Designing a nanobody against an OmpA-like domain

The target is an OmpA-like domain-containing protein from Oscillatoriophycideae, and the sequence used may be just one domain of it. The site spans the start of the chain, several helices and a strand near the far end. All structures and binding outcomes here come from computation, and none has been measured.

Target sequence: MEQIENYAQGKKGYIVQIIGHTDGEQNNRFQVSNLDDRLEKVIGNDNINNLTPASNVDLGLMRALAVVKELEKNPRLKQLGLKFRAYSAAQLYLPSGEYARVECYPDQTRRRIEIRFSPPAEKQ

Starting nanobody: EVQLVESGGGLVQAGGSLRLSCVASGILDDNDALAWYRQPPGNERDWVATIISELILYADSVKGRFTVSRDNAKNTLYLQMNSLEPEDTATYYCWDAFDQIWGQGTLVTVSS

Structure prediction before any mutation:
Amino acid sequence: MEQIENYAQGKKGYIVQIIGHTDGEQNNRFQVSNLDDRLEKVIGNDNINNLTPASNVDLGLMRALAVVKELEKNPRLKQLGLKFRAYSAAQLYLPSGEYARVECYPDQTRRRIEIRFSPPAEKQ
Amino acid sequence: EVQLVESGGGLVQAGGSLRLSCVASGILDDNDALAWYRQPPGNERDWVATIISELILYADSVKGRFTVSRDNAKNTLYLQMNSLEPEDTATYYCWDAFDQIWGQGTLVTVSS
């Protein structure tokens, strides 16, 4: 395990990509997603528990967003100049990085958070 | 249903050490984002440490004295607390960011 400050040295302004992965288990087909209505509010101050997922894309994003909000509570990370962004990879990839087959069973080894450090996009 | 159960608290002299455990039970989820918080008597919960995947963060007040580790085979998060001070007296809680659940807490009392 490595302290994040070691990774962050020399990386002021970097984007820390928090990528949520799911397994292939299908969500409740009768459940209606509310992410279109509420996602931006949760990025602000609203509670993640107010989100209702309807797909593995939704669930992957919610998983990543929970991590982002936890990291954003830490003023030391803001002092390092890091920015946190949530992404969903849904059920597309195995932990090996290989493309997952279409299988609808639970697989706890696929439920994970991936972290990548990226330089910010250059602007004029 | 996921539950978090902390243990290992107790009474210890200043300068001593304790190791806390947090065991996840029930339906097992991938707990890539876990944290330790503490609540001193009569005060609000304070953040102590966070582990996300293979990365660790510590509060300044505990850095160098506390160490977080985990054993995924046992679904257990550990907090090794060394060089304890009376100001470390608190109920210590485990937090799972994905499921947004707290454990019941374990009391640590550090005497002078």
């Amino acid at each position: 395990m490595e302290q994040i400050e070691n990774y962050a040295q020399g990386k002021k302004g970097y984007i820390v990509q928090i990528i949520g992965h799911t397994d292939g288990e299908q969500n409740n087909r009768f459940q209606v997603s509310n992410l279109d209505d509420r996602l931006e509010k949760v990025i602000g101050n609203d509670n993640i528990n107010n989100l209702t997922p309807a797909s593995n894309v939704d669930l992957g994003l919610m998983r990543a967003l929970a991590v982002v909000k936890e990291l954003e509570k830490n003023p030391r990370l803001k002092q390092l100049g890091l920015k946190f962004r949530a992404y969903s990879a849904a059920q597309l990839y195995l932990p090996s990085g290989e493309y997952a087959r279409v299988e609808c069973y639970p697989d706890q080894t696929r439920r994970r958070i991936e972290i990548r450090f990226s330089p910010p996009a250059e602007k004029q | 249903e996921v539950q978090l159960v902390e243990s290992g608290g107790g009474l210890v002299q200043a300068g001593g050490s304790l190791r806390l455990s947090c065991v996840a039970s029930g339906i097992l989820d991938d707990n890539d984002a876990l944290a330790w918080y503490r609540q001193p008597p009569g005060n609000e919960r304070d953040w102590v440490a966070t582990i996300i995947s293979e990365l660790i963060l510590y509060a300044d007040s505990v850095k160098g004295r506390f160490t977080v580790s985990r054993d995924n085979a046992k679904n257990t998060l550990y907090l090794q607390m060394n060089s304890l001070e009376p100001e470390d007296t608190a109920t210590y809680y485990c937090w799972d960011a994905f499921d947004q659940i707290w454990g019941q807490g374990t009391l640590v009392t550090v005497s002078s």

Residues are numbered sequentially along each chain, not by an antibody scheme. Each mutant carries one swap in the nanobody and is compared with the incumbent, the best design up to that point.

1. What does Q100N, in CDR3, do? It makes the modelled interaction much weaker. Gln100 rests against the target's Asn49, whereas the mutant cannot be placed on the target with confidence. Asparagine keeps the amide but is a carbon shorter, so reach may matter, though that hardly accounts for so large a loss.

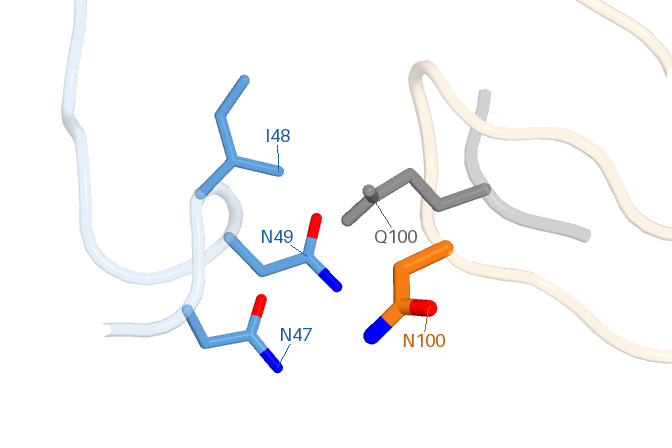
Q100N beside the target's Asn47, Ile48 and Asn49, with the old side chain gray, the new one orange and target residues blue. Dashes in these pictures mark polar contacts in a single prediction; the description keeps to bonds found in a majority of the models.

2. How does S53R, in CDR2, fare? The modelled interaction weakens sharply. Ser53 only grazes the target's Met1, Ile113 and Ile115, and with arginine no reliable arrangement emerges. A long, charged side chain probably fits poorly among these nonpolar neighbours.

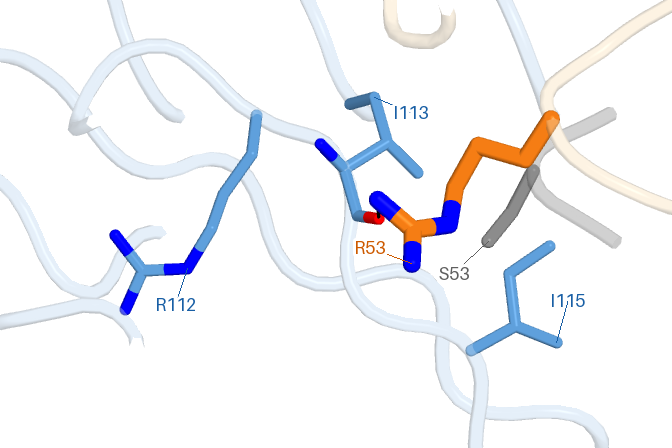
S53R with the target's Arg112, Ile113 and Ile115.

3. What follows from Q100K, back in CDR3? The result is a far weaker modelled interaction. Glutamine's contact with the target's Asn49 gives way to an uncertain placement of the whole nanobody. Lysine has ample length, so reach cannot be the only requirement, and its positive charge may be unwelcome.

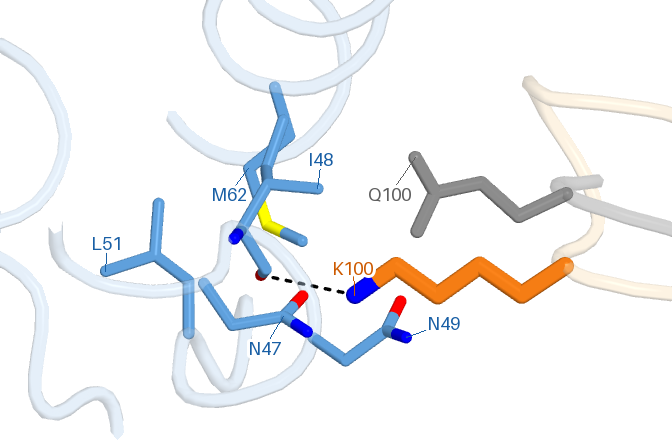
Q100K with the target's Asn47, Ile48, Asn49, Leu51 and Met62.

4. What is the effect of N31G, in CDR1? The modelled interaction gets stronger, and this mutant becomes the incumbent. Asn31 had no lasting contact, but Gly31 hydrogen-bonds backbone to backbone with the target's Arg111. The nanobody's Asp30 and Ser53 gain hydrogen bonds to the backbone of target Ile113, and its Ile52 settles against that residue. In exchange, its Ile51 leaves target Met1, and its Ile56 loses backbone bonds to target Glu2 and Ile4. Glycine's small size and flexibility plausibly let the loop lie along the target's strand.

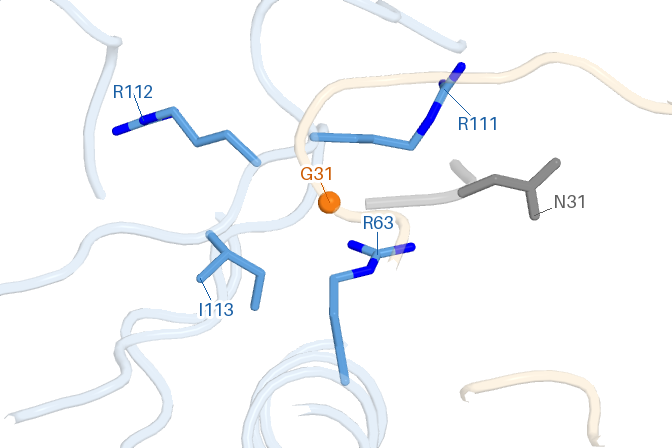
N31G with the target's Arg63, Arg111, Arg112 and Ile113, the old binder laid onto the new pose.

5. What about D99T, in CDR3? The modelled interaction is about the same, and the incumbent stays. Either side chain merely brushes the target's Asn49, suggesting that the negative charge contributes little at this stage. The nanobody's Asp30 and Gly31 lose their backbone bonds to the target, so the contacts do not fully explain the tie.

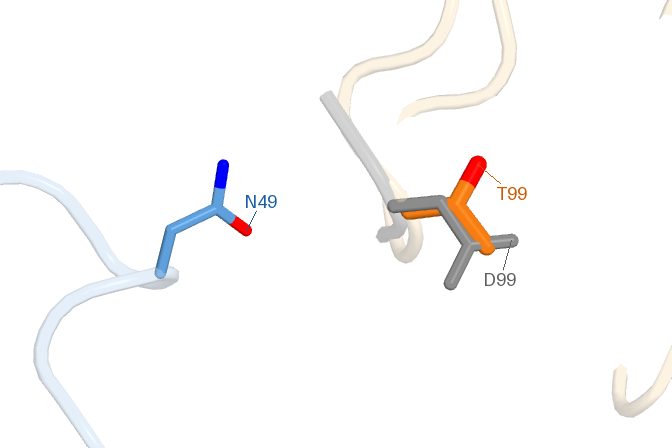
D99T beside the target's Asn49.

6. How does A97S, also in CDR3, compare? It gives a weaker modelled interaction. Ala97 sits against the target's Glu70. Serine keeps that contact and adds hydrogen bonds to Glu70 and the backbone of target Ala66. These gains do not explain the decline, although a hydroxyl in a snug spot may not repay the cost of shedding water.

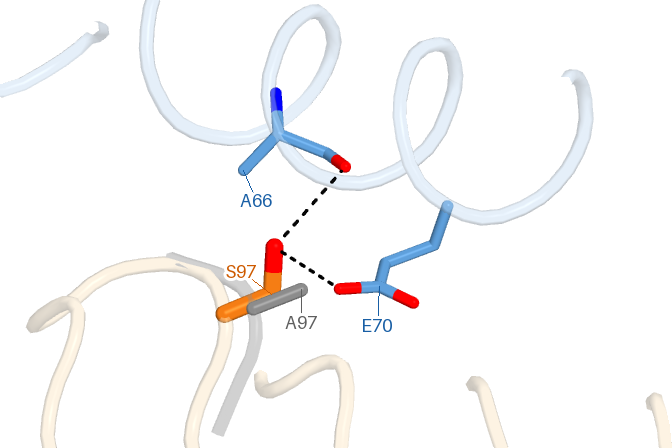
A97S with the target's Ala66 and Glu70.

7. What happens with T50N, in CDR2? The modelled interaction holds steady, and the swap is not kept. Threonine and asparagine, both small and polar, only skim the target's Glu70. The nanobody's Ile52 loses contact with target Ile113 at no apparent cost.

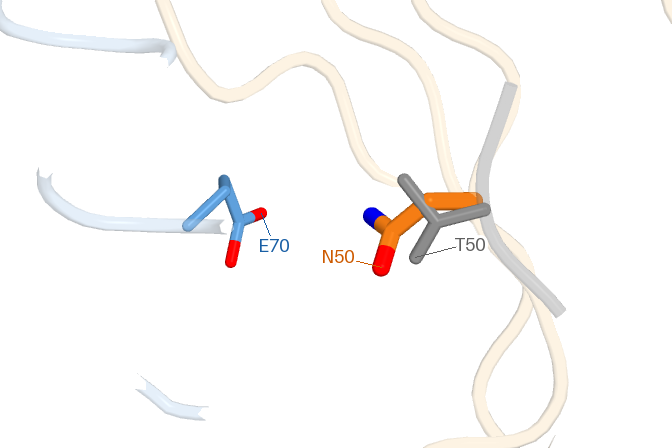
T50N beside the target's Glu70.

8. Where does W95T, in CDR3, lead? It leads to a weaker modelled interaction. In the incumbent, Trp95 lightly touches the target's Glu70 and Lys73, while threonine has no regular partner. The nanobody's Glu54 and Leu55 gain contacts near the start of the target chain, but its Leu28, Ser53 and Gln100 lose links to target Gln108, Ile113 and Asn49, respectively. The large ring may help support the surrounding loops.

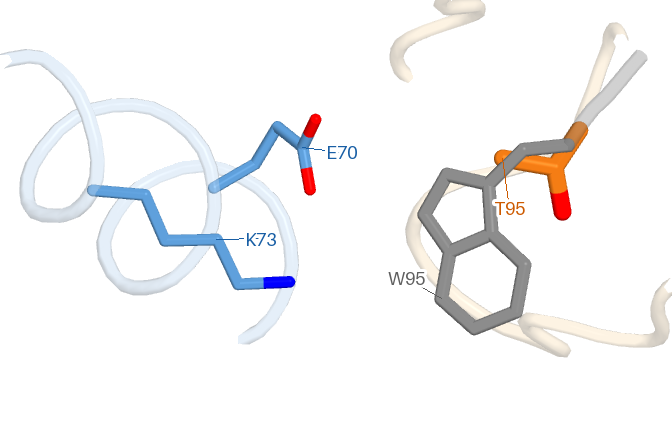
W95T with the target's Glu70 and Lys73.

9. What does D30E, in CDR1, change? The modelled interaction gets weaker. Asp30 lies against the target's Arg112 and makes a backbone bond with target Ile113, whereas glutamate only grazes target Arg111. New contacts from the nanobody's Tyr37, Thr50 and Ile51 do not compensate. The charge is unchanged, so the longer reach may put the acid in a less suitable place.

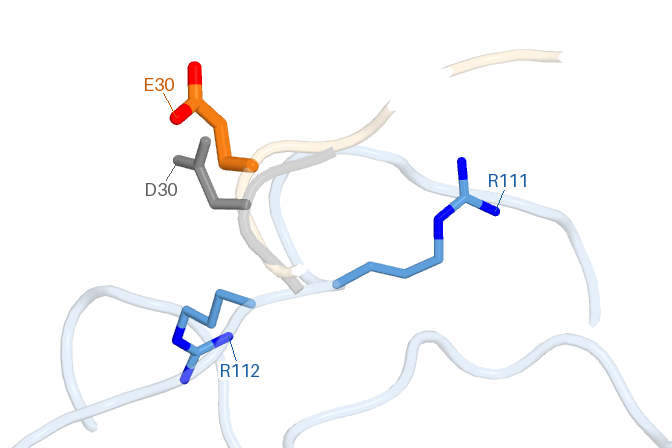
D30E with the target's Arg111 and Arg112.

10. How does I56N, in CDR2, turn out? There is little change in the modelled interaction, and the incumbent stands. Ile56 leans on the target's Met1, which asparagine scarcely reaches. That hydrophobic contact, at the very tip of the target chain, seems dispensable.

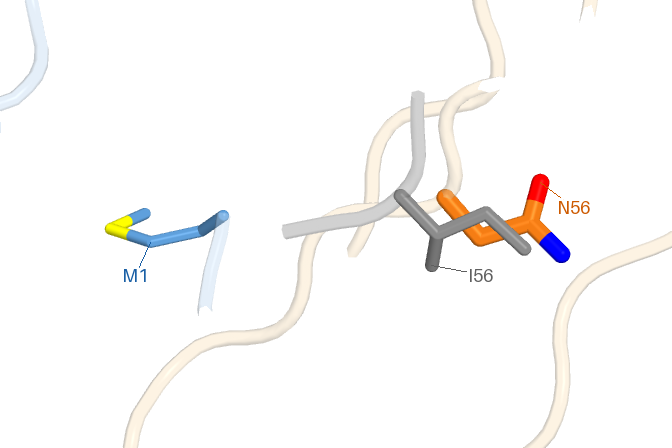
I56N beside the target's Met1.

11. What comes of A97K, in CDR3? The modelled interaction becomes far weaker. Alanine fitted against the target's Glu70, but the mutant has no dependable placement, despite offering a complementary charge. Together with the serine result, this suggests that the position suits a small, nonpolar side chain.

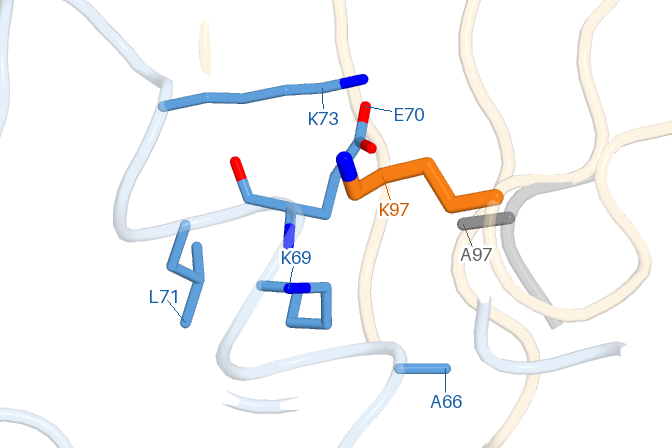
A97K near the target's Ala66, Lys69, Glu70 and Lys73, the mutant laid onto the earlier design's pose.

12. And D30M, in CDR1? The modelled interaction is essentially unchanged, so Asp30 stays. Methionine gives up aspartate's contacts with the target's Arg112 and Ile113 and just brushes target Gln108. The nanobody's Asp32 takes up contacts with Arg112 and the Ile113 backbone, while its residues 27 to 29 rearrange. That substitute grip may be why methionine is tolerated and glutamate is not. Neither length nor charge alone explains the position.

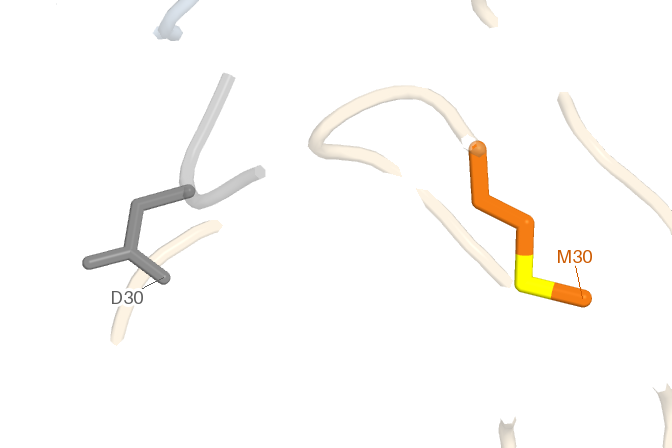
D30M, with the old binder laid onto the new pose and no target residue close enough to be drawn.

13. What does G31E do in the same loop? It weakens the modelled interaction. Glutamate rests on the target's Arg112, but glycine's backbone bond to target Arg111 disappears. The nanobody's Asp30 also loses its hold on the strand, and its Leu28 loses a bond to target Gln108. An acid beside arginines apparently cannot make up for the disturbed backbone fit.

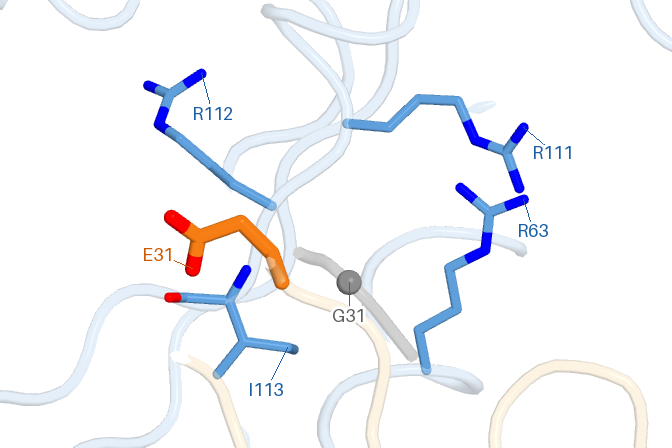
G31E with the target's Arg63, Arg111, Arg112 and Ile113.

14. How does the shorter acid fare in G31D? Here too the modelled interaction is weaker. Asp31 trades glycine's bond to target Arg111 for contact with target Arg112 and Ile113, including a hydrogen bond to the latter's backbone. The nanobody's Phe98 gains contacts, but its Asp30 and Ile52 lose their links to Ile113. Glycine outperforms asparagine and both acids, so having no side chain is probably the advantage.

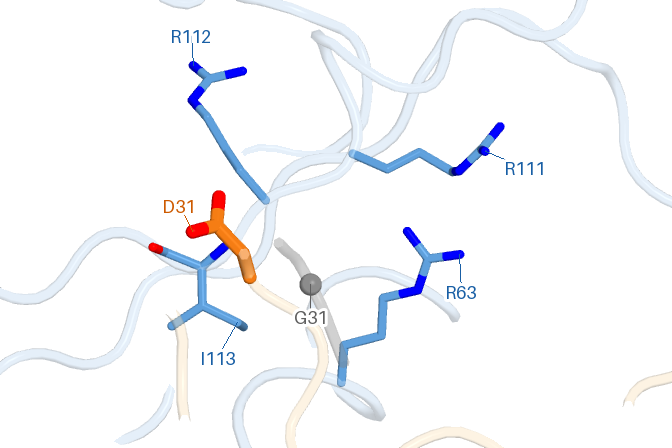
G31D with the target's Arg63, Arg111, Arg112 and Ile113.

15. What is the result of Q100Y, in CDR3? The modelled interaction stays level, and Gln100 is retained. In the incumbent, glutamine hydrogen-bonds to the target's Asn47 and touches target Asn49. Tyrosine does both and also lies against Asn47. A long, neutral side chain with a polar tip would fit all the results here, though asparagine and lysine were tried before Gly31 was in place.

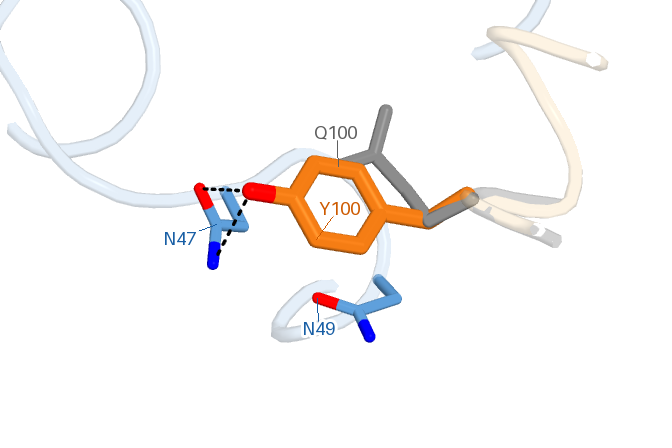
Q100Y with the target's Asn47 and Asn49.

16. What happens with F98L, in CDR3? A stronger modelled interaction results, and the mutant takes over as incumbent. Phe98 lay against the target's Leu59, Met62, Arg63 and Ala66. The nanobody now shifts, and Leu98 touches target Arg63, Arg112 and Ile113, its backbone hydrogen-bonding to Arg63. The nanobody's Gly31 gains a backbone bond to target Ile113, its Ile27 replaces Leu28 in bonding to target Gln108, and its Tyr37 presses on target Glu70, while its Asp29 leaves target Arg111. The smaller, branched side chain may fit better between helix and strand, though the gain could belong to the whole rearrangement.

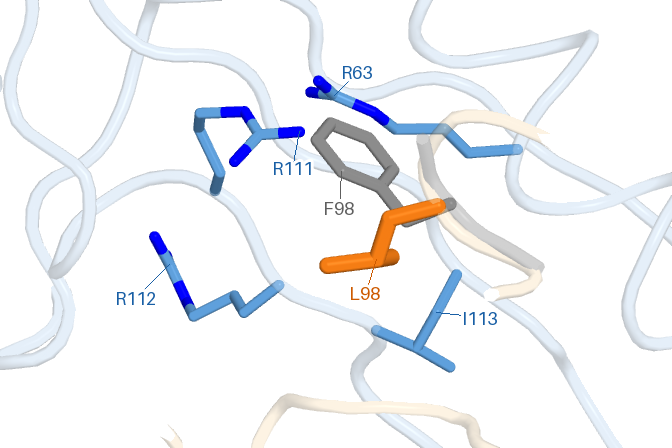
F98L with the target's Arg63, Arg111, Arg112 and Ile113, the old binder laid onto the new pose.

17. How does L55Y, in CDR2, compare? The modelled interaction grows stronger, making this mutant the incumbent. Leu55 touched the target's Ile4, Tyr7 and Phe117, and tyrosine keeps these while reaching target Ile115. Its broad ring likely covers this hydrophobic, partly aromatic patch more fully. The nanobody's Thr50 also settles on target Glu70, while its Trp47, Leu57 and Asp99 lose contacts with target Asn74, Leu77 and Arg111, respectively.

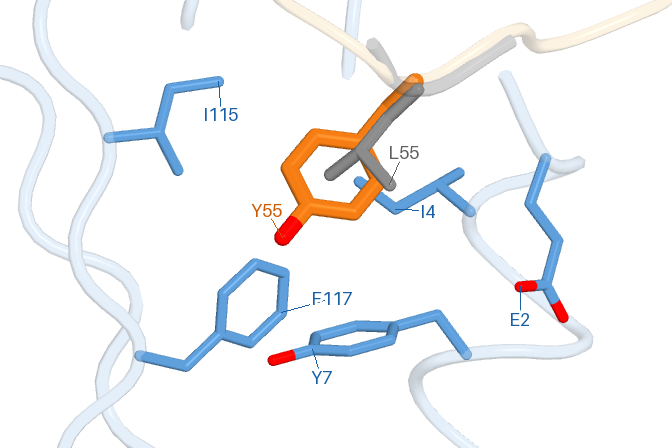
L55Y with the target's Glu2, Ile4, Tyr7, Ile115 and Phe117.

The best design overall carries N31G, F98L and L55Y. Its modelled interaction is far stronger than that of the starting nanobody, and its interface is predicted with confidence.

Final nanobody: EVQLVESGGGLVQAGGSLRLSCVASGILDDGDALAWYRQPPGNERDWVATIISEYILYADSVKGRFTVSRDNAKNTLYLQMNSLEPEDTATYYCWDALDQIWGQGTLVTVSS

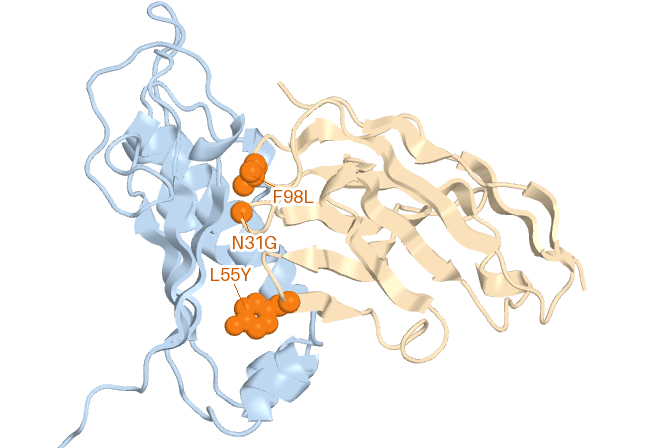
The final complex, with the target pale blue, the binder pale orange and the side chains changed by N31G, F98L and L55Y as orange spheres.

The predictions favor a nanobody with glycine at 31, bonding to the backbone of target Ile113, a compact hydrophobic leucine at 98 between target Arg63 and Ile113, and tyrosine at 55 over target Ile4, Tyr7, Ile115 and Phe117. In the final model, the nanobody's Ile52 and Leu57 extend the hydrophobic contact to target Leu71, and its Glu54 and Ile56 bond through their backbones to the start of the target chain. Its Tyr37, Thr50 and Trp95 surround target Glu70, while its Asp99 and Lys63 form salt bridges with target Arg63 and Glu5, respectively.

The predictions also favor keeping the nanobody's small Ser53 and Ala97, its bulky Trp95, and glutamine or tyrosine at 100. They argue against long positive side chains at 53, 97 and 100, serine at 97, asparagine at 100, acids at 31 and glutamate at 30. On this surface, fit appears to matter more than an added hydrogen bond or a matching charge.